Interviewer: The site features a tyrosine on one of the target's helices, with binder side chains gathered around it. The target is a fungal N-terminal domain-containing protein from Aspergillus, possibly just one domain of it.

Target sequence: MSGIEIVGVVAAALQIAELGSRVSVKLCTLCHRTRHADTILSGLSKEVALTCNVMRQLGASLKEDKDAHLYSAEACSTAETVLDECQKVFDEINKIIDVSTRSTFRRVALVLAEARRDSSLTVLRSNLEKMKSTMLLMLNVIIYAGQLRK

Starting 93-residue minibinder: MSEREKKFEEIKKEVGGDKEKGAKAAHELVDELLSAPEKDKEQIKMDILDVQFILASAGDKIYYNMLASQLENTTDPAEKKYVEAKYEELKKQ

Predicted structure:
């Protein structure tokens, strides 16, 4: 694994985590605007935020681990794929909750009712959980390898 | 003995609290997880968690911290319950 490939994964993790942080804030804001705690919206917002935290930790750990990557080139390419899939999920969440500052309470309620009818937000949350779980296990292996080499 | 318990004992025998064997086992399982069919991924995740638990039980502080981190970040109820049970088991040691 070359240092260029590691830099690419680090950059992707940080960029996508920033996108996800903005999505998490939008979900929190939307939950507040609906006047009632929405377990679907709050759960999704938390899932996004936790996924971003794992992405940041992955990026930081890879950046600090200069001399060796424990994963094969294939595993690193798969990590990039998981990050890209997370970005697609964040973009899809944005499309579903795309509300302007001028959107009425009624329009926001209609968007959420449609998304709930389609189960779209529940599916997206499940996909994020799986990707977050995979990244967390990868991060644990990277941290362990770093400690062994010290 | 259930199939899951039998698998756990096989992993425990293979790793034996050895850091190098544990690191190798965890790495191979993560590579397998990334390429496995969706139907097999849950089993492989549980195997990885078992390796972490075995090493933590052998006094490896790094894997103890990893189980704590897993518990903090996991939102899947079944995985959380499994990790909680393992973490509580370690506290009794």
């Amino acid at each position: 694994m070359s240092g260029i490939e590691i830099v690419g994964v680090v950059a992707a993790a940080l960029q996508i985590a920033e996108l996800g942080s903005r999505v998490s804030v939008k979900l929190c804001t939307l939950c507040h605007r609906t006047r009632h705690a929405d377990t679907i919206l709050s759960g999704l917002s938390k899932e996004v935020a936790l996924t971003c935290n794992v992405m940041r930790q992955l990026g930081a750990s890879l950046k600090e681990d200069k001399d060796a990557h424990l994963y094969s080139a294939e595993a690193c390419s798969t990590a990039e794929t998981v990050l890209d899939e997370c970005q697609k999920v964040f973009d899809e969440i944005n499309k579903i909750i795309d509300v302007s500052t001028r959107s009425t309470f009624r329009r926001v309620a209609l968007v959420l009712a449609e998304a709930r009818r389609d189960s779209s937000l529940t599916v997206l949350r499940s996909n994020l959980e799986k990707m977050k779980s995979t990244m967390l296990l990868m991060l644990n292996v990277i941290i362990y390898a770093g400690q062994l080499r010290k | 003995m259930s199939e899951r318990e039998k698998k756990f004992e096989e992993i425990k025998k293979e790793v034996g609290g050895d850091k190098e064997k544990g690191a190798k086992a965890a790495h191979e399982l993560v590579d397998e997880l990334l390429s496995a069919p969706e139907k097999d991924k849950e089993q492989i995740k549980m195997d990885i968690l078992d390796v972490q638990f075995i090493l933590a039980s052998a006094g490896d502080k790094i894997y103890y911290n990893m189980l704590a981190s897993q518990l903090e970040n996991t939102t899947d109820p079944a995985e959380k319950k499994y990790v909680e049970a393992k973490y509580e088991e370690l506290k009794k040691q």

How should I read what follows?

Designer: All structures and outcomes reflect how a model sees the interface, and none is a laboratory measurement. That tyrosine is target Y144. Each step alters the binder and is compared with the running best, initially the starting design.

Interviewer: The first step combines K19I and S69A. What do the original residues touch?

Designer: K19, in binder helix 2, rests against target L148, and S69, in helix 4, grazes target L136. The pair is predicted to be deleterious. The model cannot place the variant reliably, and neither change can be blamed separately.

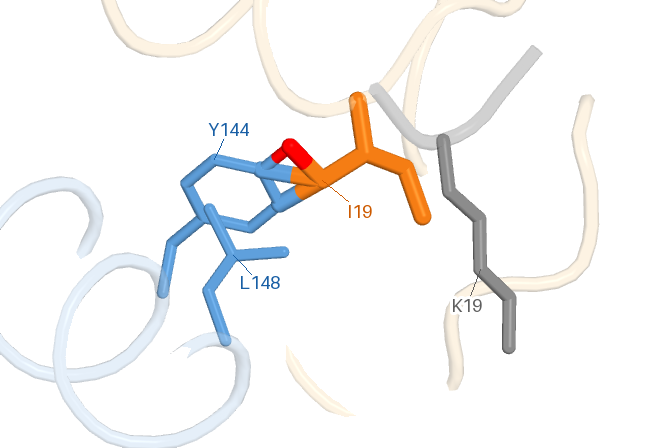
K19I near target Y144 and L148, with the old side chain gray, the new one orange and target residues blue. Here and below, any dashes link polar atoms that lie close in one sampled model; a bond that most other predictions lack is treated as absent in the text.

Interviewer: What about D60N?

Designer: D60 sits in a binder loop and has no consistent target partner. The calculation disfavors the change, and no dependable pose emerges. Asparagine keeps the size and removes the charge, but the contacts don't explain the result.

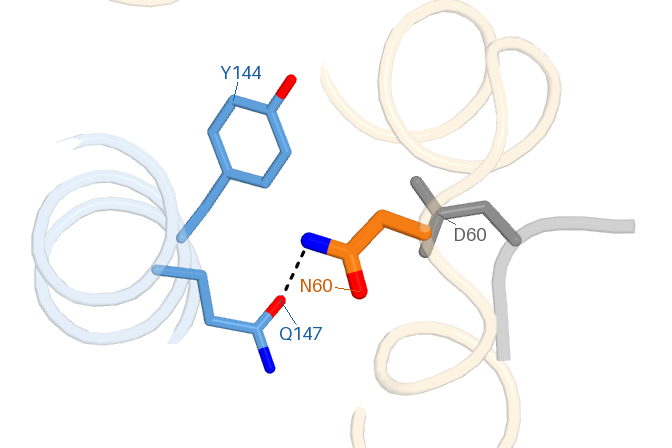
D60N near target Y144 and Q147.

Interviewer: And M66S, in helix 4?

Designer: M66 lies against target N140 and Y144. With serine, the design is predicted to bind worse, and its placement becomes uncertain. A short, polar side chain probably cannot cover the surface that methionine does.

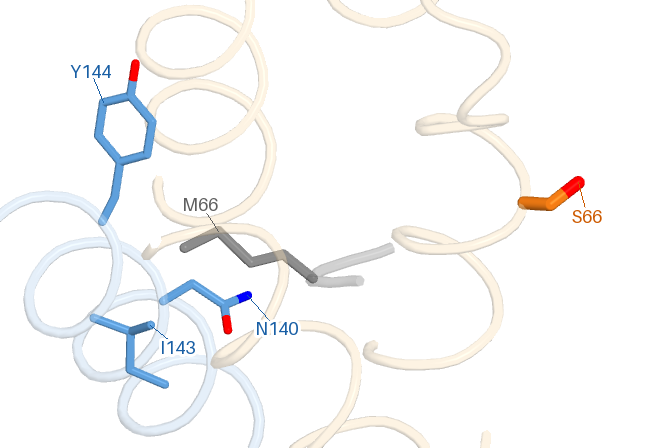
M66S laid onto the earlier design's pose, with target N140, I143 and Y144.

Interviewer: How does L55G fare together with E79Y?

Designer: L55, in helix 3, brushes target Y144, while E79, in helix 5, sits near target E129, another negative charge. This variant is less likely to bind, by the model, and has no trustworthy pose. Glycine may weaken the helix, or tyrosine may fit poorly; this step cannot separate them.

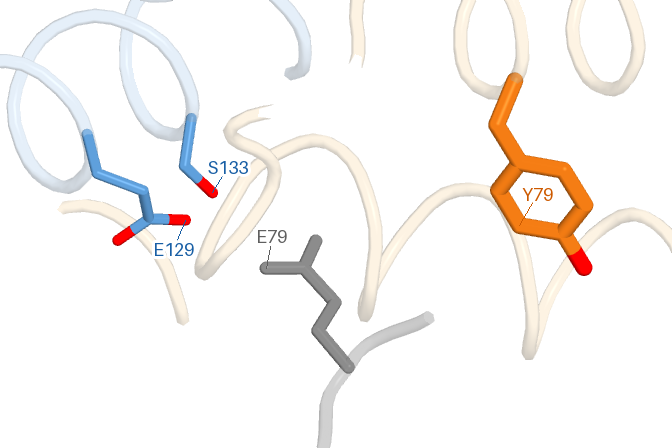
E79Y laid onto the earlier design's pose, with target E129 and S133.

Interviewer: What does L34Y do?

Designer: L34, in helix 2, leans on target T78. Tyrosine is disfavored by the calculation, which finds no convincing arrangement for the complex. The ring may be too bulky here. The starting design remains the running best.

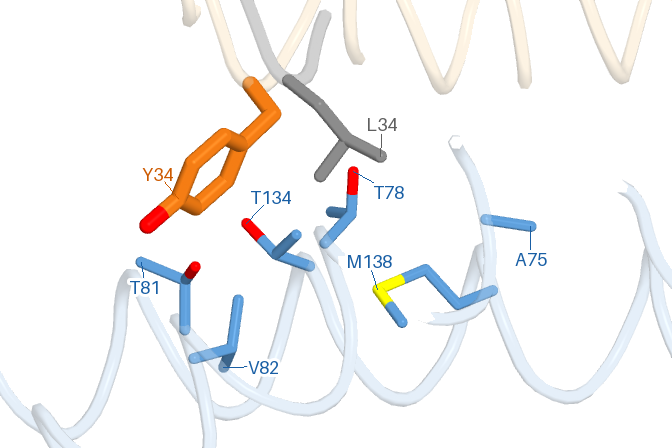
L34Y with target A75, T78, T81, V82, T134 and M138.

Interviewer: Next come H27R and N73L together.

Designer: H27, in helix 2, contacts target L70. N73, in helix 4, meets target V54 and makes a backbone hydrogen bond to target K132. The pair is predicted to be beneficial and becomes the running best. R27 only skims target L70 and V141, while L73 keeps the old contacts and adds target N53 and L136. Leucine plausibly suits those largely nonpolar neighbors, though neither change is tested alone.

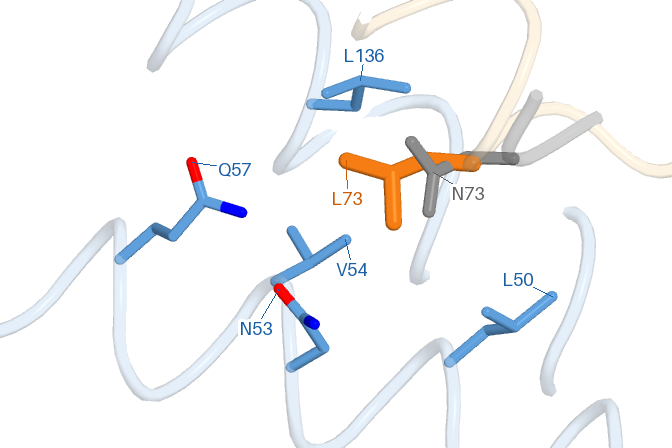
N73L with target L50, N53, V54, Q57 and L136.

Interviewer: On that background, what about S69Q?

Designer: S69 now has no regular contact with the target. The glutamine version is predicted to bind better, so it is carried forward. Q69 hydrogen-bonds to target Q57, suggesting that the longer side chain spans a gap serine cannot.

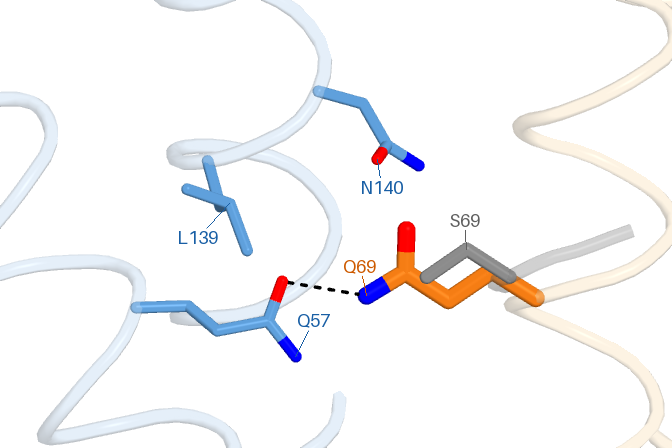
S69Q with target Q57, L139 and N140.

Interviewer: L34Y appears again. What surrounds the leucine now?

Designer: It nestles against target A75, T78 and M138. The change is predicted to be deleterious here too. Tyrosine keeps T78 and reaches target T81 but loses A75 and M138. Binder D31 also comes up against target E74, bringing like charges together. Poorer packing and repulsion may both contribute.

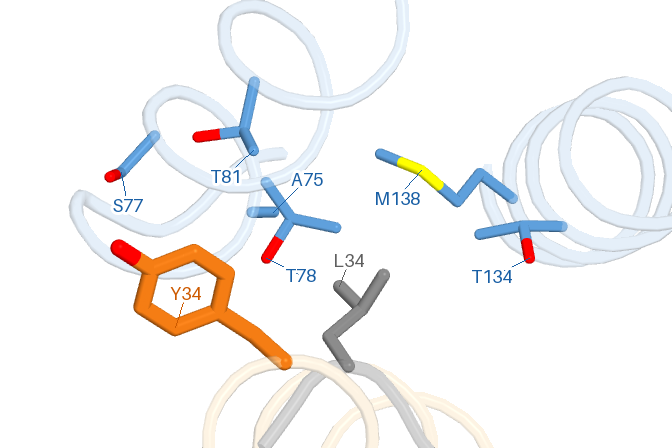
L34Y with target A75, S77, T78, T81, T134 and M138.

Interviewer: And L34M at the same position?

Designer: It replaces the same leucine, with the same partners, and is strongly disfavored by the calculation. Methionine touches target T78 and V82 and, like tyrosine, gives up A75 and M138. Being hydrophobic seems insufficient; leucine's compact, branched shape probably matters.

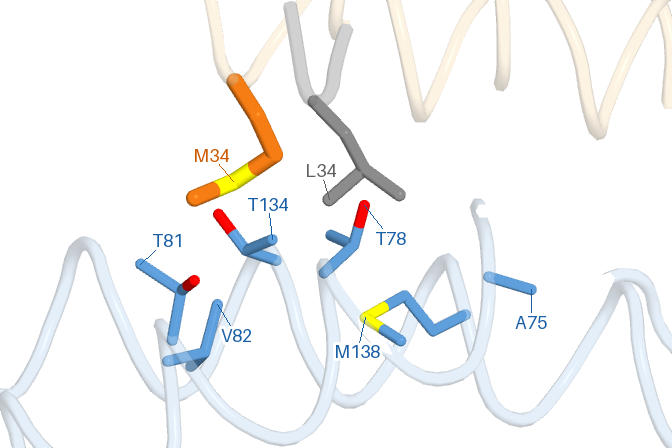
L34M with target A75, T78, T81, V82, T134 and M138.

Interviewer: What happens with K45L plus I62L?

Designer: K45, in helix 3, hydrogen-bonds to target S133 and lies along target L137. I62, in helix 4, contacts target Y144 and Q147. By the model, the variant is much less likely to bind, and its position is unresolved. Leucine cannot make lysine's side-chain hydrogen bond and branches differently from isoleucine, so either change could be responsible.

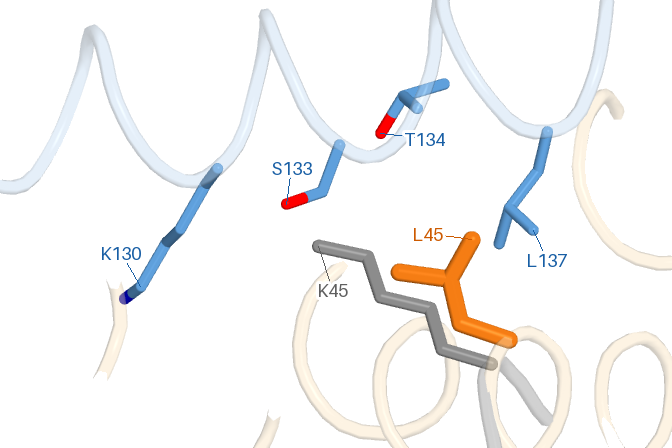
K45L with target K130, S133, T134 and L137.

Interviewer: How about V30W?

Designer: V30, in helix 2, is tucked against target Y71, M138 and V141. Tryptophan is predicted to be strongly deleterious, leaving no reliable pose. A space that suits valine probably cannot hold a double ring.

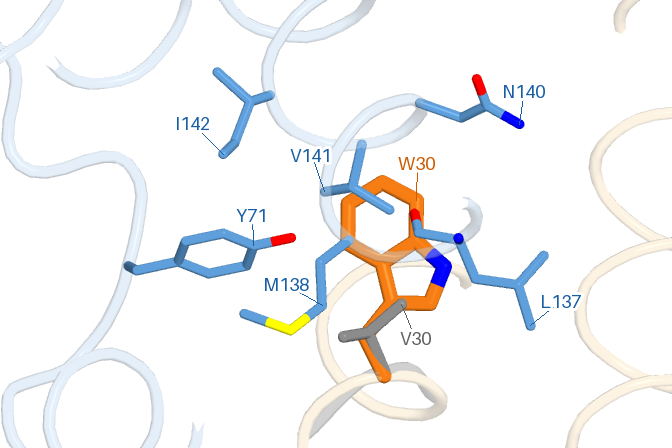
V30W laid onto the earlier design's pose, with target Y71, L137, M138, N140, V141 and I142.

Interviewer: And A26W, one helical turn away?

Designer: A26 makes only glancing contact with target V141. The calculation disfavors this change. W26 does pack against target N140, V141 and Y144, and hydrogen bonds appear from binder L34, K45 and T75 to target T78, K130 and K132, respectively. However, binder M66 loses target I143. The ring may disturb existing packing, so added contacts need not mean a better fit.

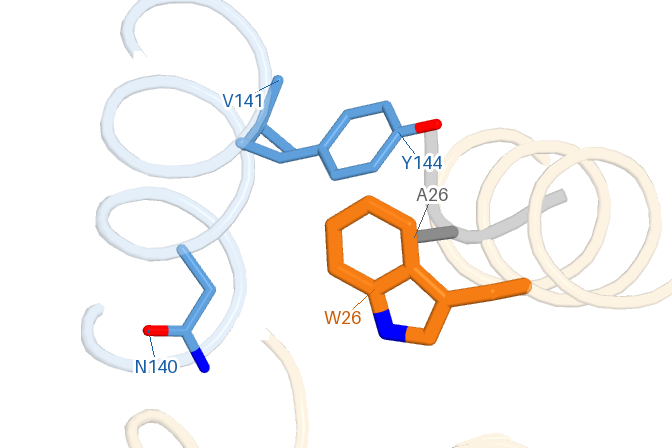
A26W with target N140, V141 and Y144.

Interviewer: What does R27T do?

Designer: R27 lightly touches target L70 and V141. With threonine, the design is predicted to bind much worse. Only the faint V141 contact remains, a small loss that hardly explains the effect. Threonine's lower preference for helices might contribute.

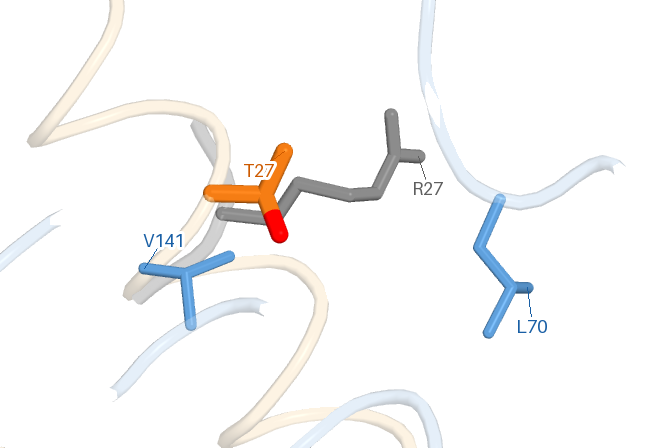
R27T with target L70 and V141.

Interviewer: What about L55G on its own?

Designer: L55 still just brushes target Y144. The calculation strongly disfavors glycine and cannot settle on a pose. Since the contact is so light, I suspect leucine also supports the binder's fold, while glycine loosens helix 3.

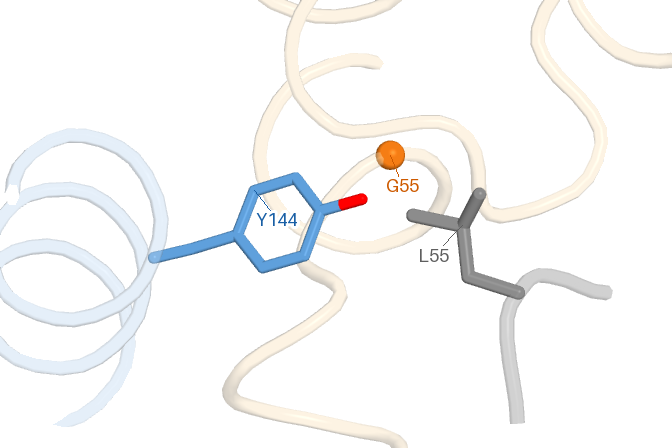
L55G laid onto the earlier design's pose, with target Y144.

Interviewer: And E79L?

Designer: E79 hydrogen-bonds to target S133 but remains close to the negative target E129. Leucine is predicted to be strongly beneficial and joins the running best. L79 itself only grazes S133. Elsewhere, binder L33 gains packing on target T134, and binder K45 gains hydrogen bonds to T134 and the backbone of target K130, while binder T75 stops packing on target E47. Relieving repulsion probably lets the surfaces settle together. E79Y also removed the charge, but came with L55G, which may have masked any benefit.

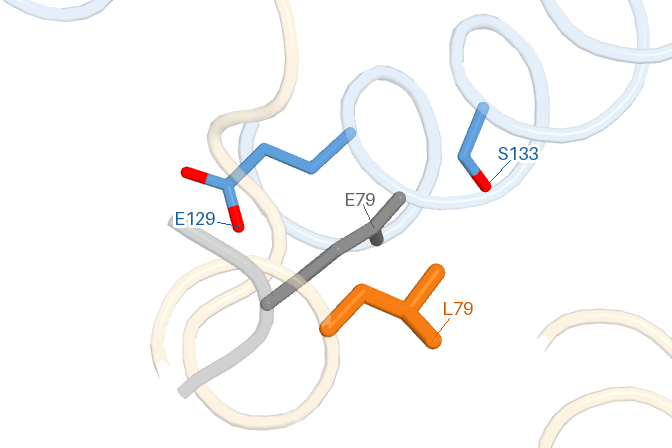
E79L with target E129 and S133.

Interviewer: Which design is best overall?

Designer: The one carrying H27R, S69Q, N73L and E79L. It is predicted to bind much better than the start, with a confidently modelled interface.

Final sequence: MSEREKKFEEIKKEVGGDKEKGAKAARELVDELLSAPEKDKEQIKMDILDVQFILASAGDKIYYNMLAQQLELTTDPALKKYVEAKYEELKKQ

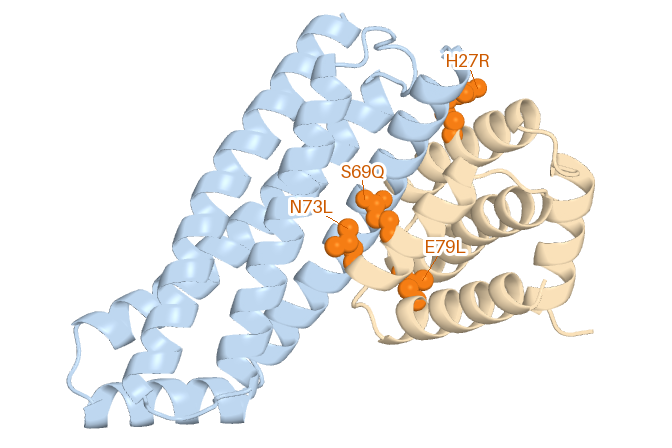
The whole final complex, with the target pale blue, the binder pale orange and side chains that differ from the start as orange spheres.

Interviewer: So what does this target want from a binder?

Designer: The predictions favor closely fitted, mostly nonpolar packing along the target helix bearing L137, M138, V141 and Y144. Binder L55, I62, Y63 and M66 surround Y144, and binder D60 hydrogen-bonds to it in the final model. Compact V30 and branched L34 suit the patch around target M138, while binder I48 and L49 cover target L137.

Polar groups are favored where they reach a partner, as binder K45 does with target S133 and T134. Glutamine is preferred to serine at binder 69, although its bond to target Q57 is not evident in the final model. Arginine at 27 and leucine at 73 are favored as a pair, and uncharged leucine at 79 beside target E129.

The predictions argue against a negative charge at binder 79, large rings at 26, 30 or 34, methionine at 34, threonine at 27, asparagine at 60, and shrinking L55 to glycine or M66 to serine.